Student: The target is the THUMP domain of a probable tRNA sulfurtransferase from Thermus thermophilus.

Target sequence: PEAKARLQDTLGVERFARVHRTPPDLEALKAALEKALEGQAFGSFRITAKRSDKAFPLTSPEIERALGAFVKGKTGAPVRLKGAEREFVVRVLPGAALLEVER

Starting antibody Fv: VH: QVQLVQSGAEVKKPGSSVKVSCKASGGTFSNSRINWVRQAPGQGLEWMGGIIVIFGTTNYAQKFQGRVTITADKSTSTAYMELSSLRSEDTAVYYCARVFLGPKGWTATMDVWGQGTTVTVSS VL: QSVLTQPPSASGTPGQRVTISCSGSSSDLSVAFINWYQQLPGTAPKLLIYDNNKRPSGVPDRFSGSKSGTSASLAISGLQSEDEADYYCAALGYDVDGWVFGGGIKLTVL

In silico complex, binder last:
Amino acid sequence: PEAKARLQDTLGVERFARVHRTPPDLEALKAALEKALEGQAFGSFRITAKRSDKAFPLTSPEIERALGAFVKGKTGAPVRLKGAEREFVVRVLPGAALLEVER
Amino acid sequence: QVQLVQSGAEVKKPGSSVKVSCKASGGTFSNSRINWVRQAPGQGLEWMGGIIVIFGTTNYAQKFQGRVTITADKSTSTAYMELSSLRSEDTAVYYCARVFLGPKGWTATMDVWGQGTTVTVSS
Amino acid sequence: QSVLTQPPSASGTPGQRVTISCSGSSSDLSVAFINWYQQLPGTAPKLLIYDNNKRPSGVPDRFSGSKSGTSASLAISGLQSEDEADYYCAALGYDVDGWVFGGGIKLTVL
């Protein structure tokens, strides 16, 4: 299920993003991404992966590559590491993963 | 029903340029991505580049970077591919193809293709 | 350098099941979606399979696709004479800003 959460509430600055909680695996993250992409349009994007579970079988760059290929395959939008119109942040934690979609 | 109709066959000399048009009808153009794919005689398919019409974003295959220019004119629902500094190995059928936009949103899939434009480069 | 490799030809007889292969040269292709295109002689390519295993409307269910790692397969059951064509796999890889096509495979129906 989708949830809204405060992210990085530092020194009076509030940021809001839609957060999708998934099992900590790549296929579940792809399913969440597919739902998050419905009705969305953008000219470029990037994936930023932050991995705190070192037992997870992929490194952060490998997660970024896999999920980036997925989004690129679904949308055809190019990956831009600087100045992307849309950023998807993925956090891999022990026992869970979070997909954060900022607007 | 979306159709892509391309300009007619061309015969060109080495060193010249060719500009092939691809006119869309029966559907939305501004929500389209238009790709260009060529096929030399007896050979396979080769992606050259594409444009996301609504954003104006272009991508080119490295092999063609610097020689190919892809543009779109929303007012006439027409995309163009211009290839410069032509050589004999550029002799091919050039196809435009639209990326599929399903009712549930995005796809990167080329689902509608133009009829092809034969470009012959010879002395 | 990402490359998709297909055998140059295959053949079968009417009613037979044939499988056409496509293999990728790099791990980037293990995460890519594979599409399949059919090209009848003298015509533009036609989308046959997208996203590894999905059929667009109007494509008979005797065509099916699958993918494992960097390898993909197109299966054609109940082979018909009209299936004689060239078949291309294609992928949109992460490190390449565009489509990579296999070399194509000529299917002959005997």

Every structure and effect discussed here is computed, not measured.

Numbering each chain sequentially, does binding get stronger with heavy-chain G102A and light-chain V96E?

Tutor: Yes, predicted binding gets stronger, and this becomes the parent, the design to beat. Heavy-chain 102, in CDR-H3, has no steady target contact either way. Light-chain 96, in CDR-L3, keeps its backbone hydrogen bond to target K72. Glutamate may suit that lysine's charge, but neither substitution can be credited alone.

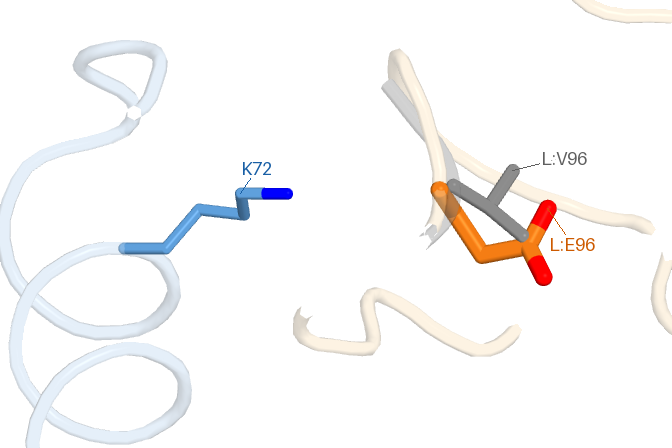
Light-chain V96E beside target K72, with the old side chain gray, the new one orange and the target blue. In every panel, a dashed line is a polar contact in that particular model; the discussion ignores those that don't recur across predictions.

Student: Imagine the parent with only heavy-chain F55Y added. How does its affinity compare?

Tutor: Predicted affinity is comparable, so the parent stays. Both rings at this CDR-H2 position rest against target loop residues A41, F42 and G43. Tyrosine adds hydrogen bonds to that loop's backbone, but light-chain D51 loses its salt bridge to target K74.

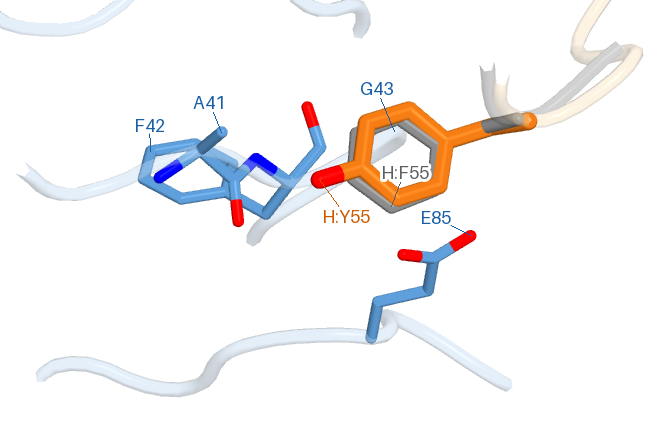
Heavy-chain F55Y with target A41, F42 and G43.

Student: Do heavy-chain T57H and light-chain D95N raise, lower or preserve binding?

Tutor: They lower predicted binding sharply and are dropped. In the parent, heavy-chain T57 touches target G43 and P78, while light-chain D95 pairs with target R65. The variant cannot be placed reliably, so crowding by histidine and the loss of the charge pair are only possible causes.

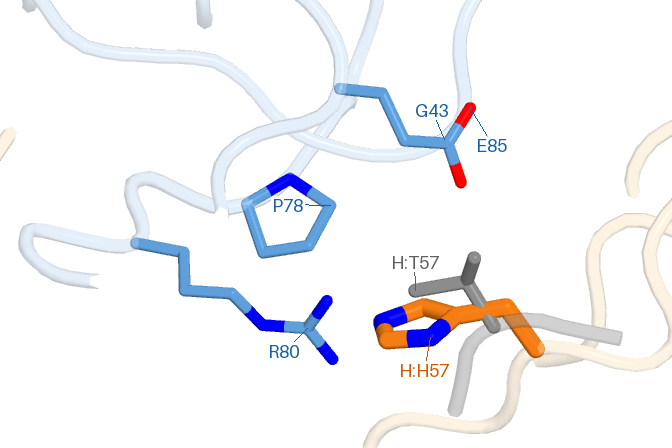
Heavy-chain T57H with target G43, P78 and R80.

Student: Is heavy-chain A108M a favourable change?

Tutor: No, it is predicted to be unfavourable. This CDR-H3 alanine forms a backbone-to-backbone hydrogen bond with target G73. Such a close approach may leave little room for methionine, though the variant's binding geometry is uncertain.

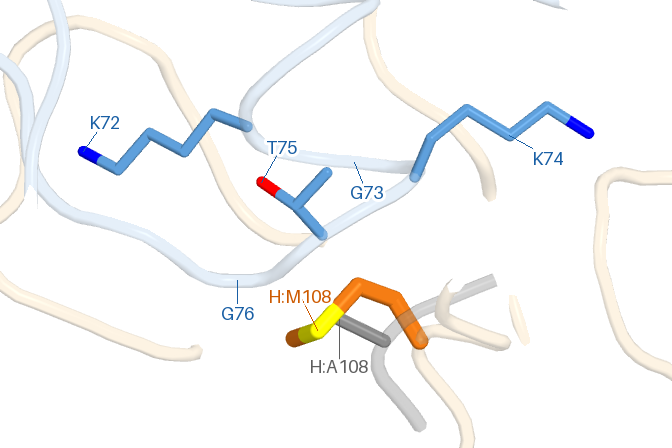
Heavy-chain A108M with target residues K72 through G76.

Student: Do heavy-chain F55N and light-chain L92W improve recognition?

Tutor: No, predicted recognition worsens greatly, with no dependable model of the complex. Asparagine removes the ring covering target A41 to G43, and tryptophan adds bulk where light-chain L92 meets target K72. Either could be responsible.

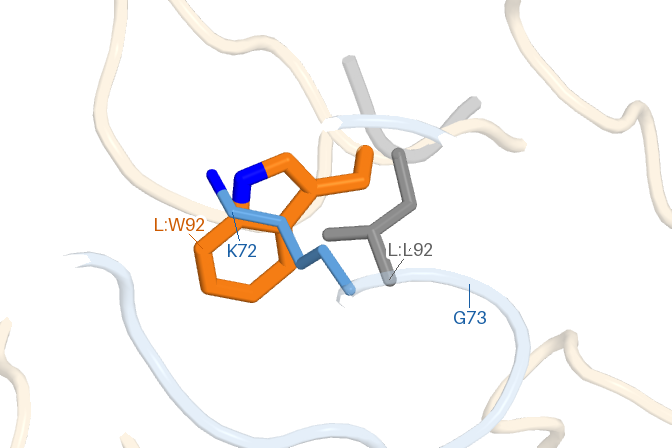
Light-chain L92W, overlaid on the parent's pose, with target K72 and G73.

Student: If the binder carries heavy-chain F55M, does binding strengthen?

Tutor: No, it is expected to weaken. Methionine still reaches target A41, F42 and G43, but a flexible chain may fit them less snugly than a ring. Light-chain D51 loses its salt bridge too, although that also happens with tyrosine at no net cost.

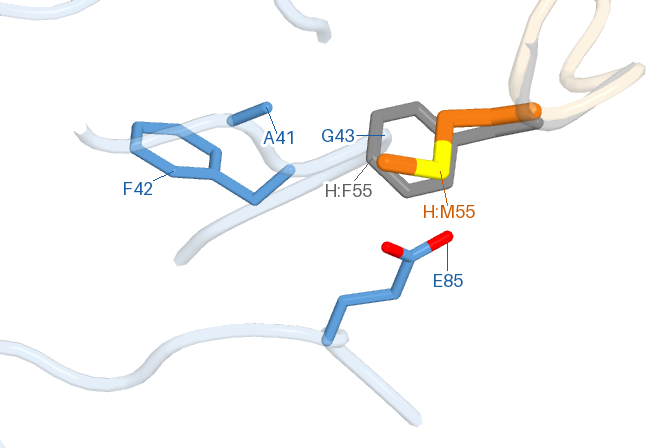
Heavy-chain F55M with target A41, F42 and G43.

Student: How does a version differing only by light-chain G93I compare?

Tutor: It has higher predicted affinity and becomes the parent. This CDR-L3 position bonds to target K72 through its backbone, before and after. Elsewhere, light-chain L92 gains contact with target G73, and heavy-chain W106 with target Q40 and A41, while heavy-chain A108 loses its bond to target G73. Isoleucine may help indirectly by shaping the loop.

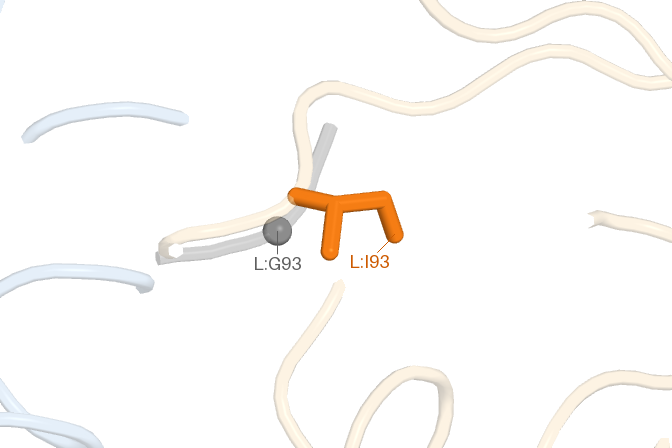
Light-chain G93I, with no target residue near enough to draw.

Student: Does heavy-chain F55L raise, lower or preserve binding?

Tutor: It preserves predicted binding, and the parent stays. Leucine keeps target F42 but gives up A41 and G43, and heavy-chain T58 loses its backbone bond to target R80. A branched hydrophobe can apparently stand in for the ring, though the contacts do not explain why it fares better than methionine.

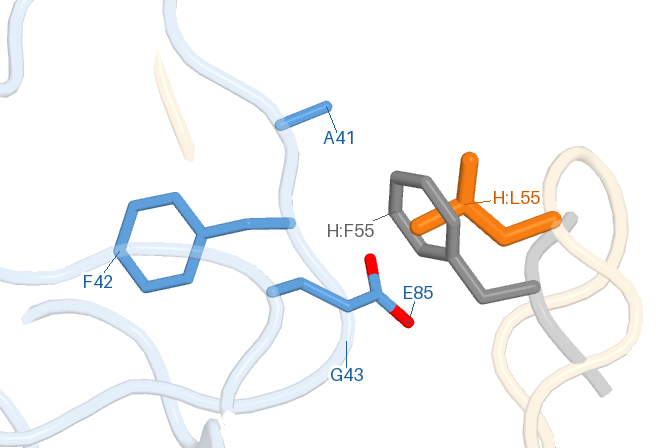
Heavy-chain F55L with target A41, F42 and G43.

Student: Is light-chain F33H favourable?

Tutor: No, the prediction is unfavourable. Like phenylalanine, histidine at this CDR-L1 position lies against target F70, G73 and K74, but its smaller, more polar ring may suit that helix surface less well. Heavy-chain W106 also loses contacts with target Q40, A41 and T75, despite gains elsewhere in CDR-H3.

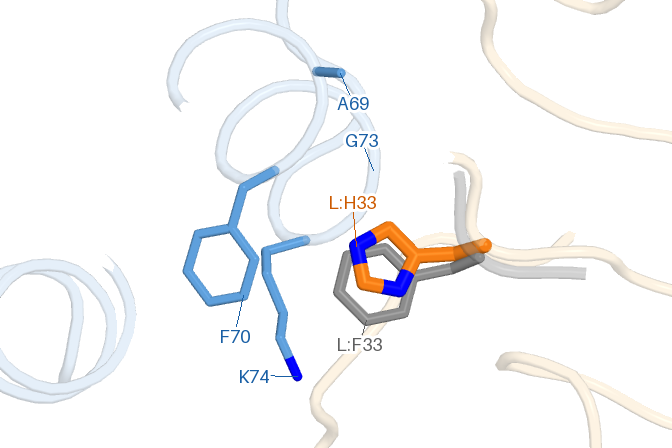
Light-chain F33H with target F70, G73 and K74.

Student: Does heavy-chain T57N confer better recognition?

Tutor: No, modelled recognition is about the same, so threonine stays. Packing against target G43 and P78 gives way to a hydrogen bond with target E85, and heavy-chain N59 gains one to target R80. The polar gains seem to balance the losses.

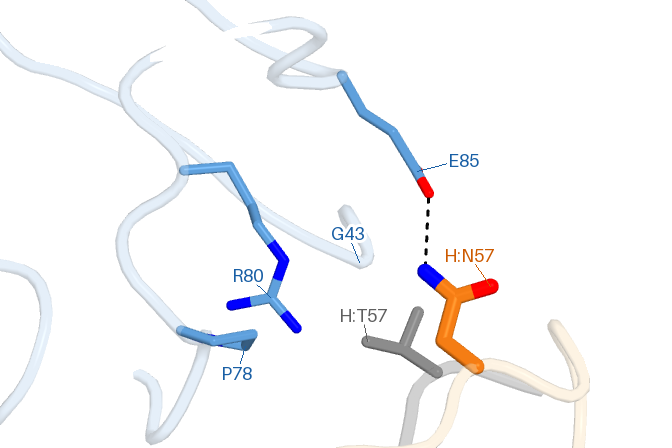
Heavy-chain T57N with target G43, P78, R80 and E85.

Student: With light-chain I93Q, does binding get stronger?

Tutor: No, predicted binding becomes far weaker, and the complex has no trustworthy arrangement. Glutamine could in principle make the same backbone bond to target K72, so that contact does not explain the drop. Perhaps isoleucine's branched, nonpolar side chain supports the loop in a way glutamine cannot.

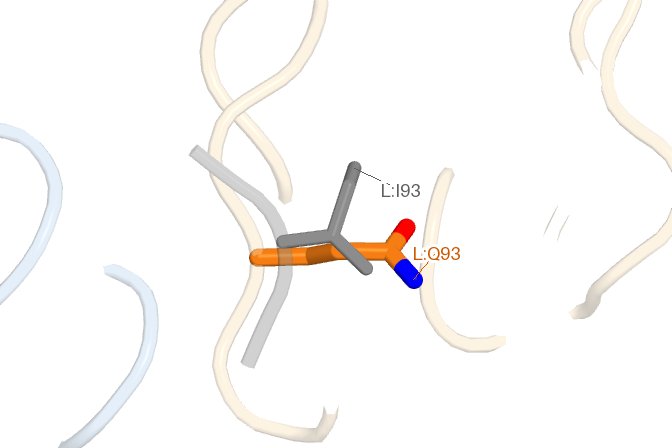
Light-chain I93Q, with no target residue close enough to show.

Student: Imagine heavy-chain F55T together with light-chain I93W. How does affinity compare?

Tutor: Predicted affinity is much lower, and the new contacts are uncertain. Threonine offers target A41 to G43 less surface than phenylalanine, while tryptophan may distort the loop holding target K72. This step cannot separate the two effects.

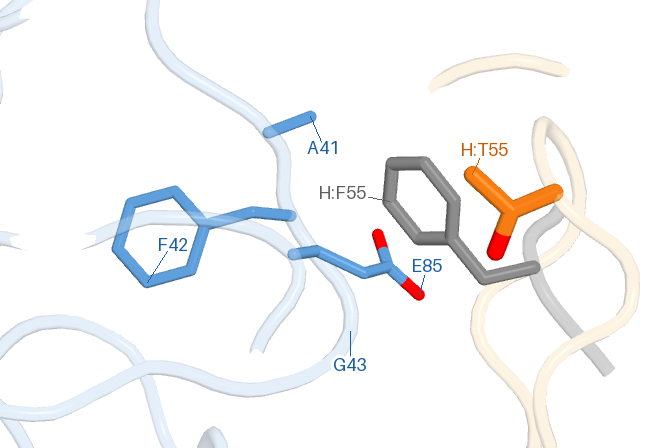
Heavy-chain F55T with target A41, F42 and G43.

Student: Do heavy-chain W106R and light-chain L92F raise, lower or preserve binding?

Tutor: They lower computed binding greatly, leaving no reliable placement. In the parent, heavy-chain W106 bonds to the backbone of target Q40 and nestles against Q40, A41 and T75. Arginine swaps that broad ring for a flexible, charged chain. Phenylalanine may also crowd target K72 and G73, where light-chain L92 sits, so the cause remains open.

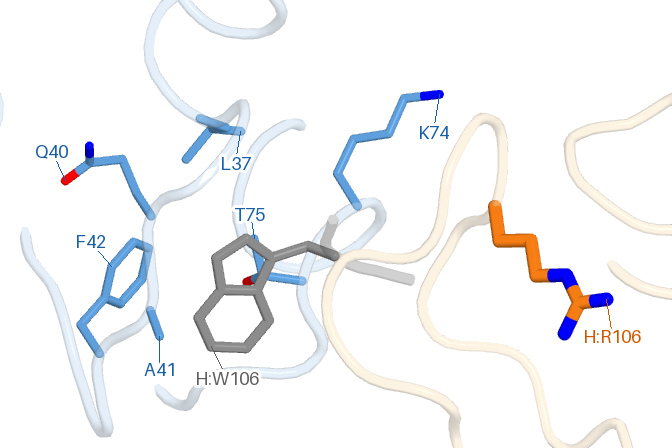
Heavy-chain W106R, overlaid on the parent's pose, with target Q40, A41 and T75.

Student: Is heavy-chain K104N a favourable substitution?

Tutor: It is predicted to be neutral and is not kept. The CDR-H3 lysine only grazes target E38 and G39. Asparagine forms a backbone-to-backbone bond with target G39, while heavy-chain T57 loses touch with target G43. Neither side chain at 104 seems to contribute much.

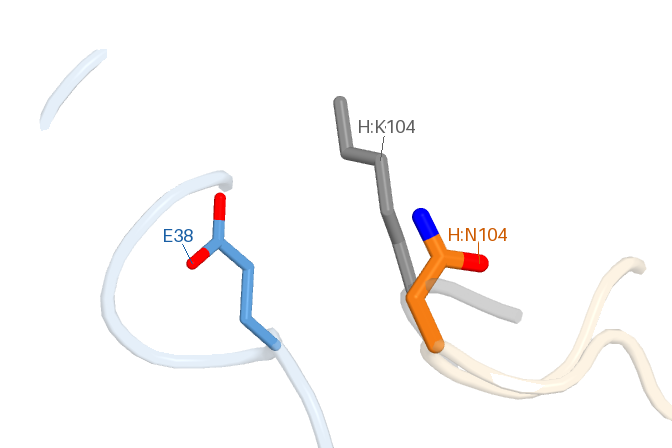
Heavy-chain K104N with target E38.

Student: Does light-chain F33E improve recognition?

Tutor: No, predicted recognition is far worse. The variant's contacts are uncertain, but glutamate would put a charge where the ring covers target F70, G73 and K74. Taken with histidine, this suggests the patch prefers a nonpolar partner despite its lysine.

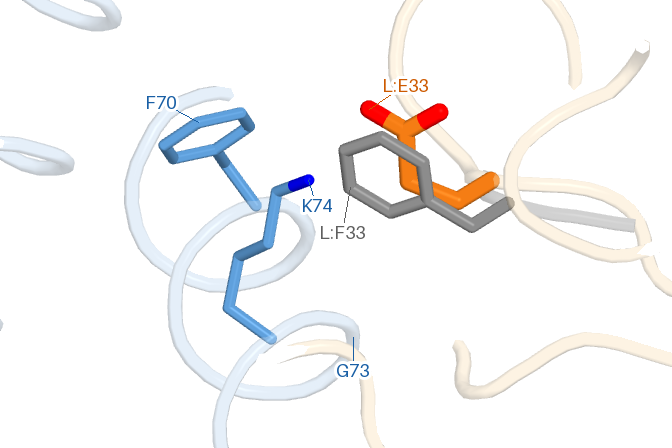
Light-chain F33E with target F70, G73 and K74.

Student: If the binder carries heavy-chain F100L, does it bind more strongly?

Tutor: Yes, predicted binding strengthens, making this the parent. Neither residue steadily touches the target. Heavy-chain A108 regains its backbone bond to target G73, while heavy-chain W106 loses its bond to target Q40 and its contact with A41, and light-chain D28 loses a salt bridge to target R65. CDR-H3 may settle differently, but the contacts leave the gain unexplained.

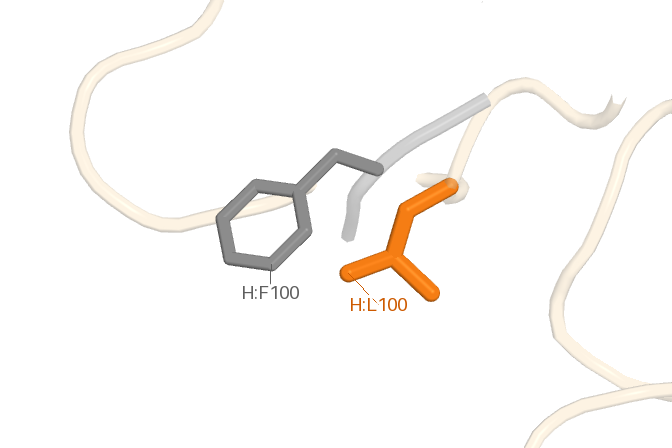
Heavy-chain F100L, with no target residue near enough to draw.

Student: How does affinity compare when only heavy-chain N31K is added?

Tutor: Predicted affinity is roughly unchanged, so the parent stays. Neither asparagine nor lysine at this CDR-H1 position holds a steady target contact, and a new touch between heavy-chain A102 and target G39 brings no evident benefit.

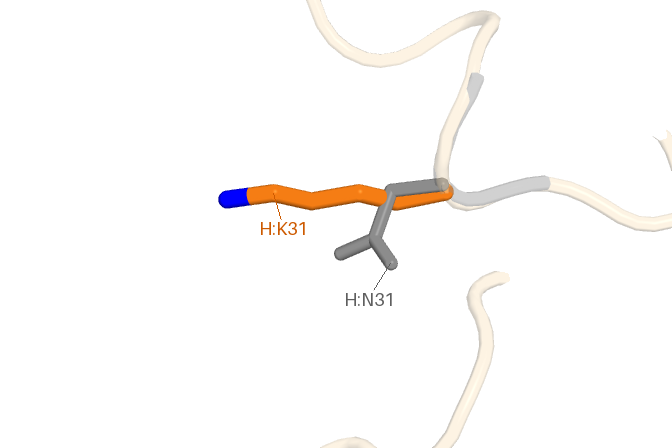
Heavy-chain N31K, with no target residue close enough to show.

Student: Which design is best overall?

Tutor: The one carrying heavy-chain F100L and G102A with light-chain G93I and V96E. Its predicted binding is far better than the starting design's, with moderate confidence in the modelled interface.

Its sequence: VH: QVQLVQSGAEVKKPGSSVKVSCKASGGTFSNSRINWVRQAPGQGLEWMGGIIVIFGTTNYAQKFQGRVTITADKSTSTAYMELSSLRSEDTAVYYCARVLLAPKGWTATMDVWGQGTTVTVSS VL: QSVLTQPPSASGTPGQRVTISCSGSSSDLSVAFINWYQQLPGTAPKLLIYDNNKRPSGVPDRFSGSKSGTSASLAISGLQSEDEADYYCAALIYDEDGWVFGGGIKLTVL

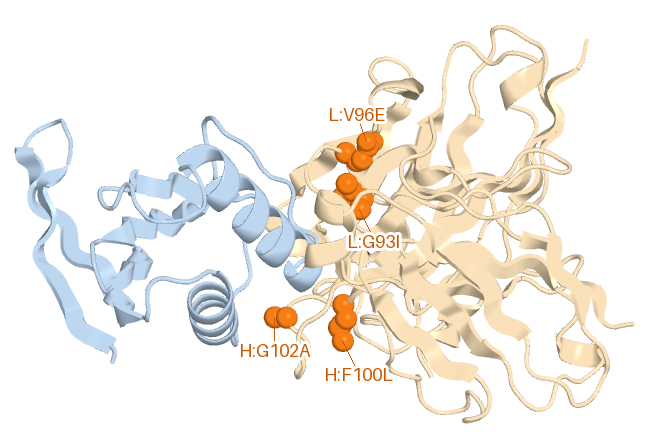
The whole final complex, with the target pale blue, the binder pale orange and side chains that differ from the start as orange spheres.

Student: What does this target want from a binder?

Tutor: The predictions favour a close grip on the target helix around K72. The backbones of light-chain 93, 94 and 96 bond to that lysine, and the small heavy-chain A108 bonds to the backbone of target G73 and K74. Light-chain F33 and Y94 lay aromatic rings along the helix, and the acidic light-chain D95 meets target R65. Heavy-chain W106 spans the helix end and the target loop around Q40, and heavy-chain 55 covers that loop about equally well as phenylalanine, tyrosine or leucine.

Side chains with no direct contact matter too: the predictions prefer isoleucine at light-chain 93 and leucine at heavy-chain 100. They disfavour polar or charged replacements for light-chain F33, glutamine at light-chain 93, and methionine at heavy-chain 55 or 108. Small polar residues at heavy-chain 55, aromatics at light-chain 92 or 93, and replacing heavy-chain W106 or light-chain D95 look risky, though that evidence comes only from paired substitutions. Extra hydrogen bonds alone do not ensure a predicted gain.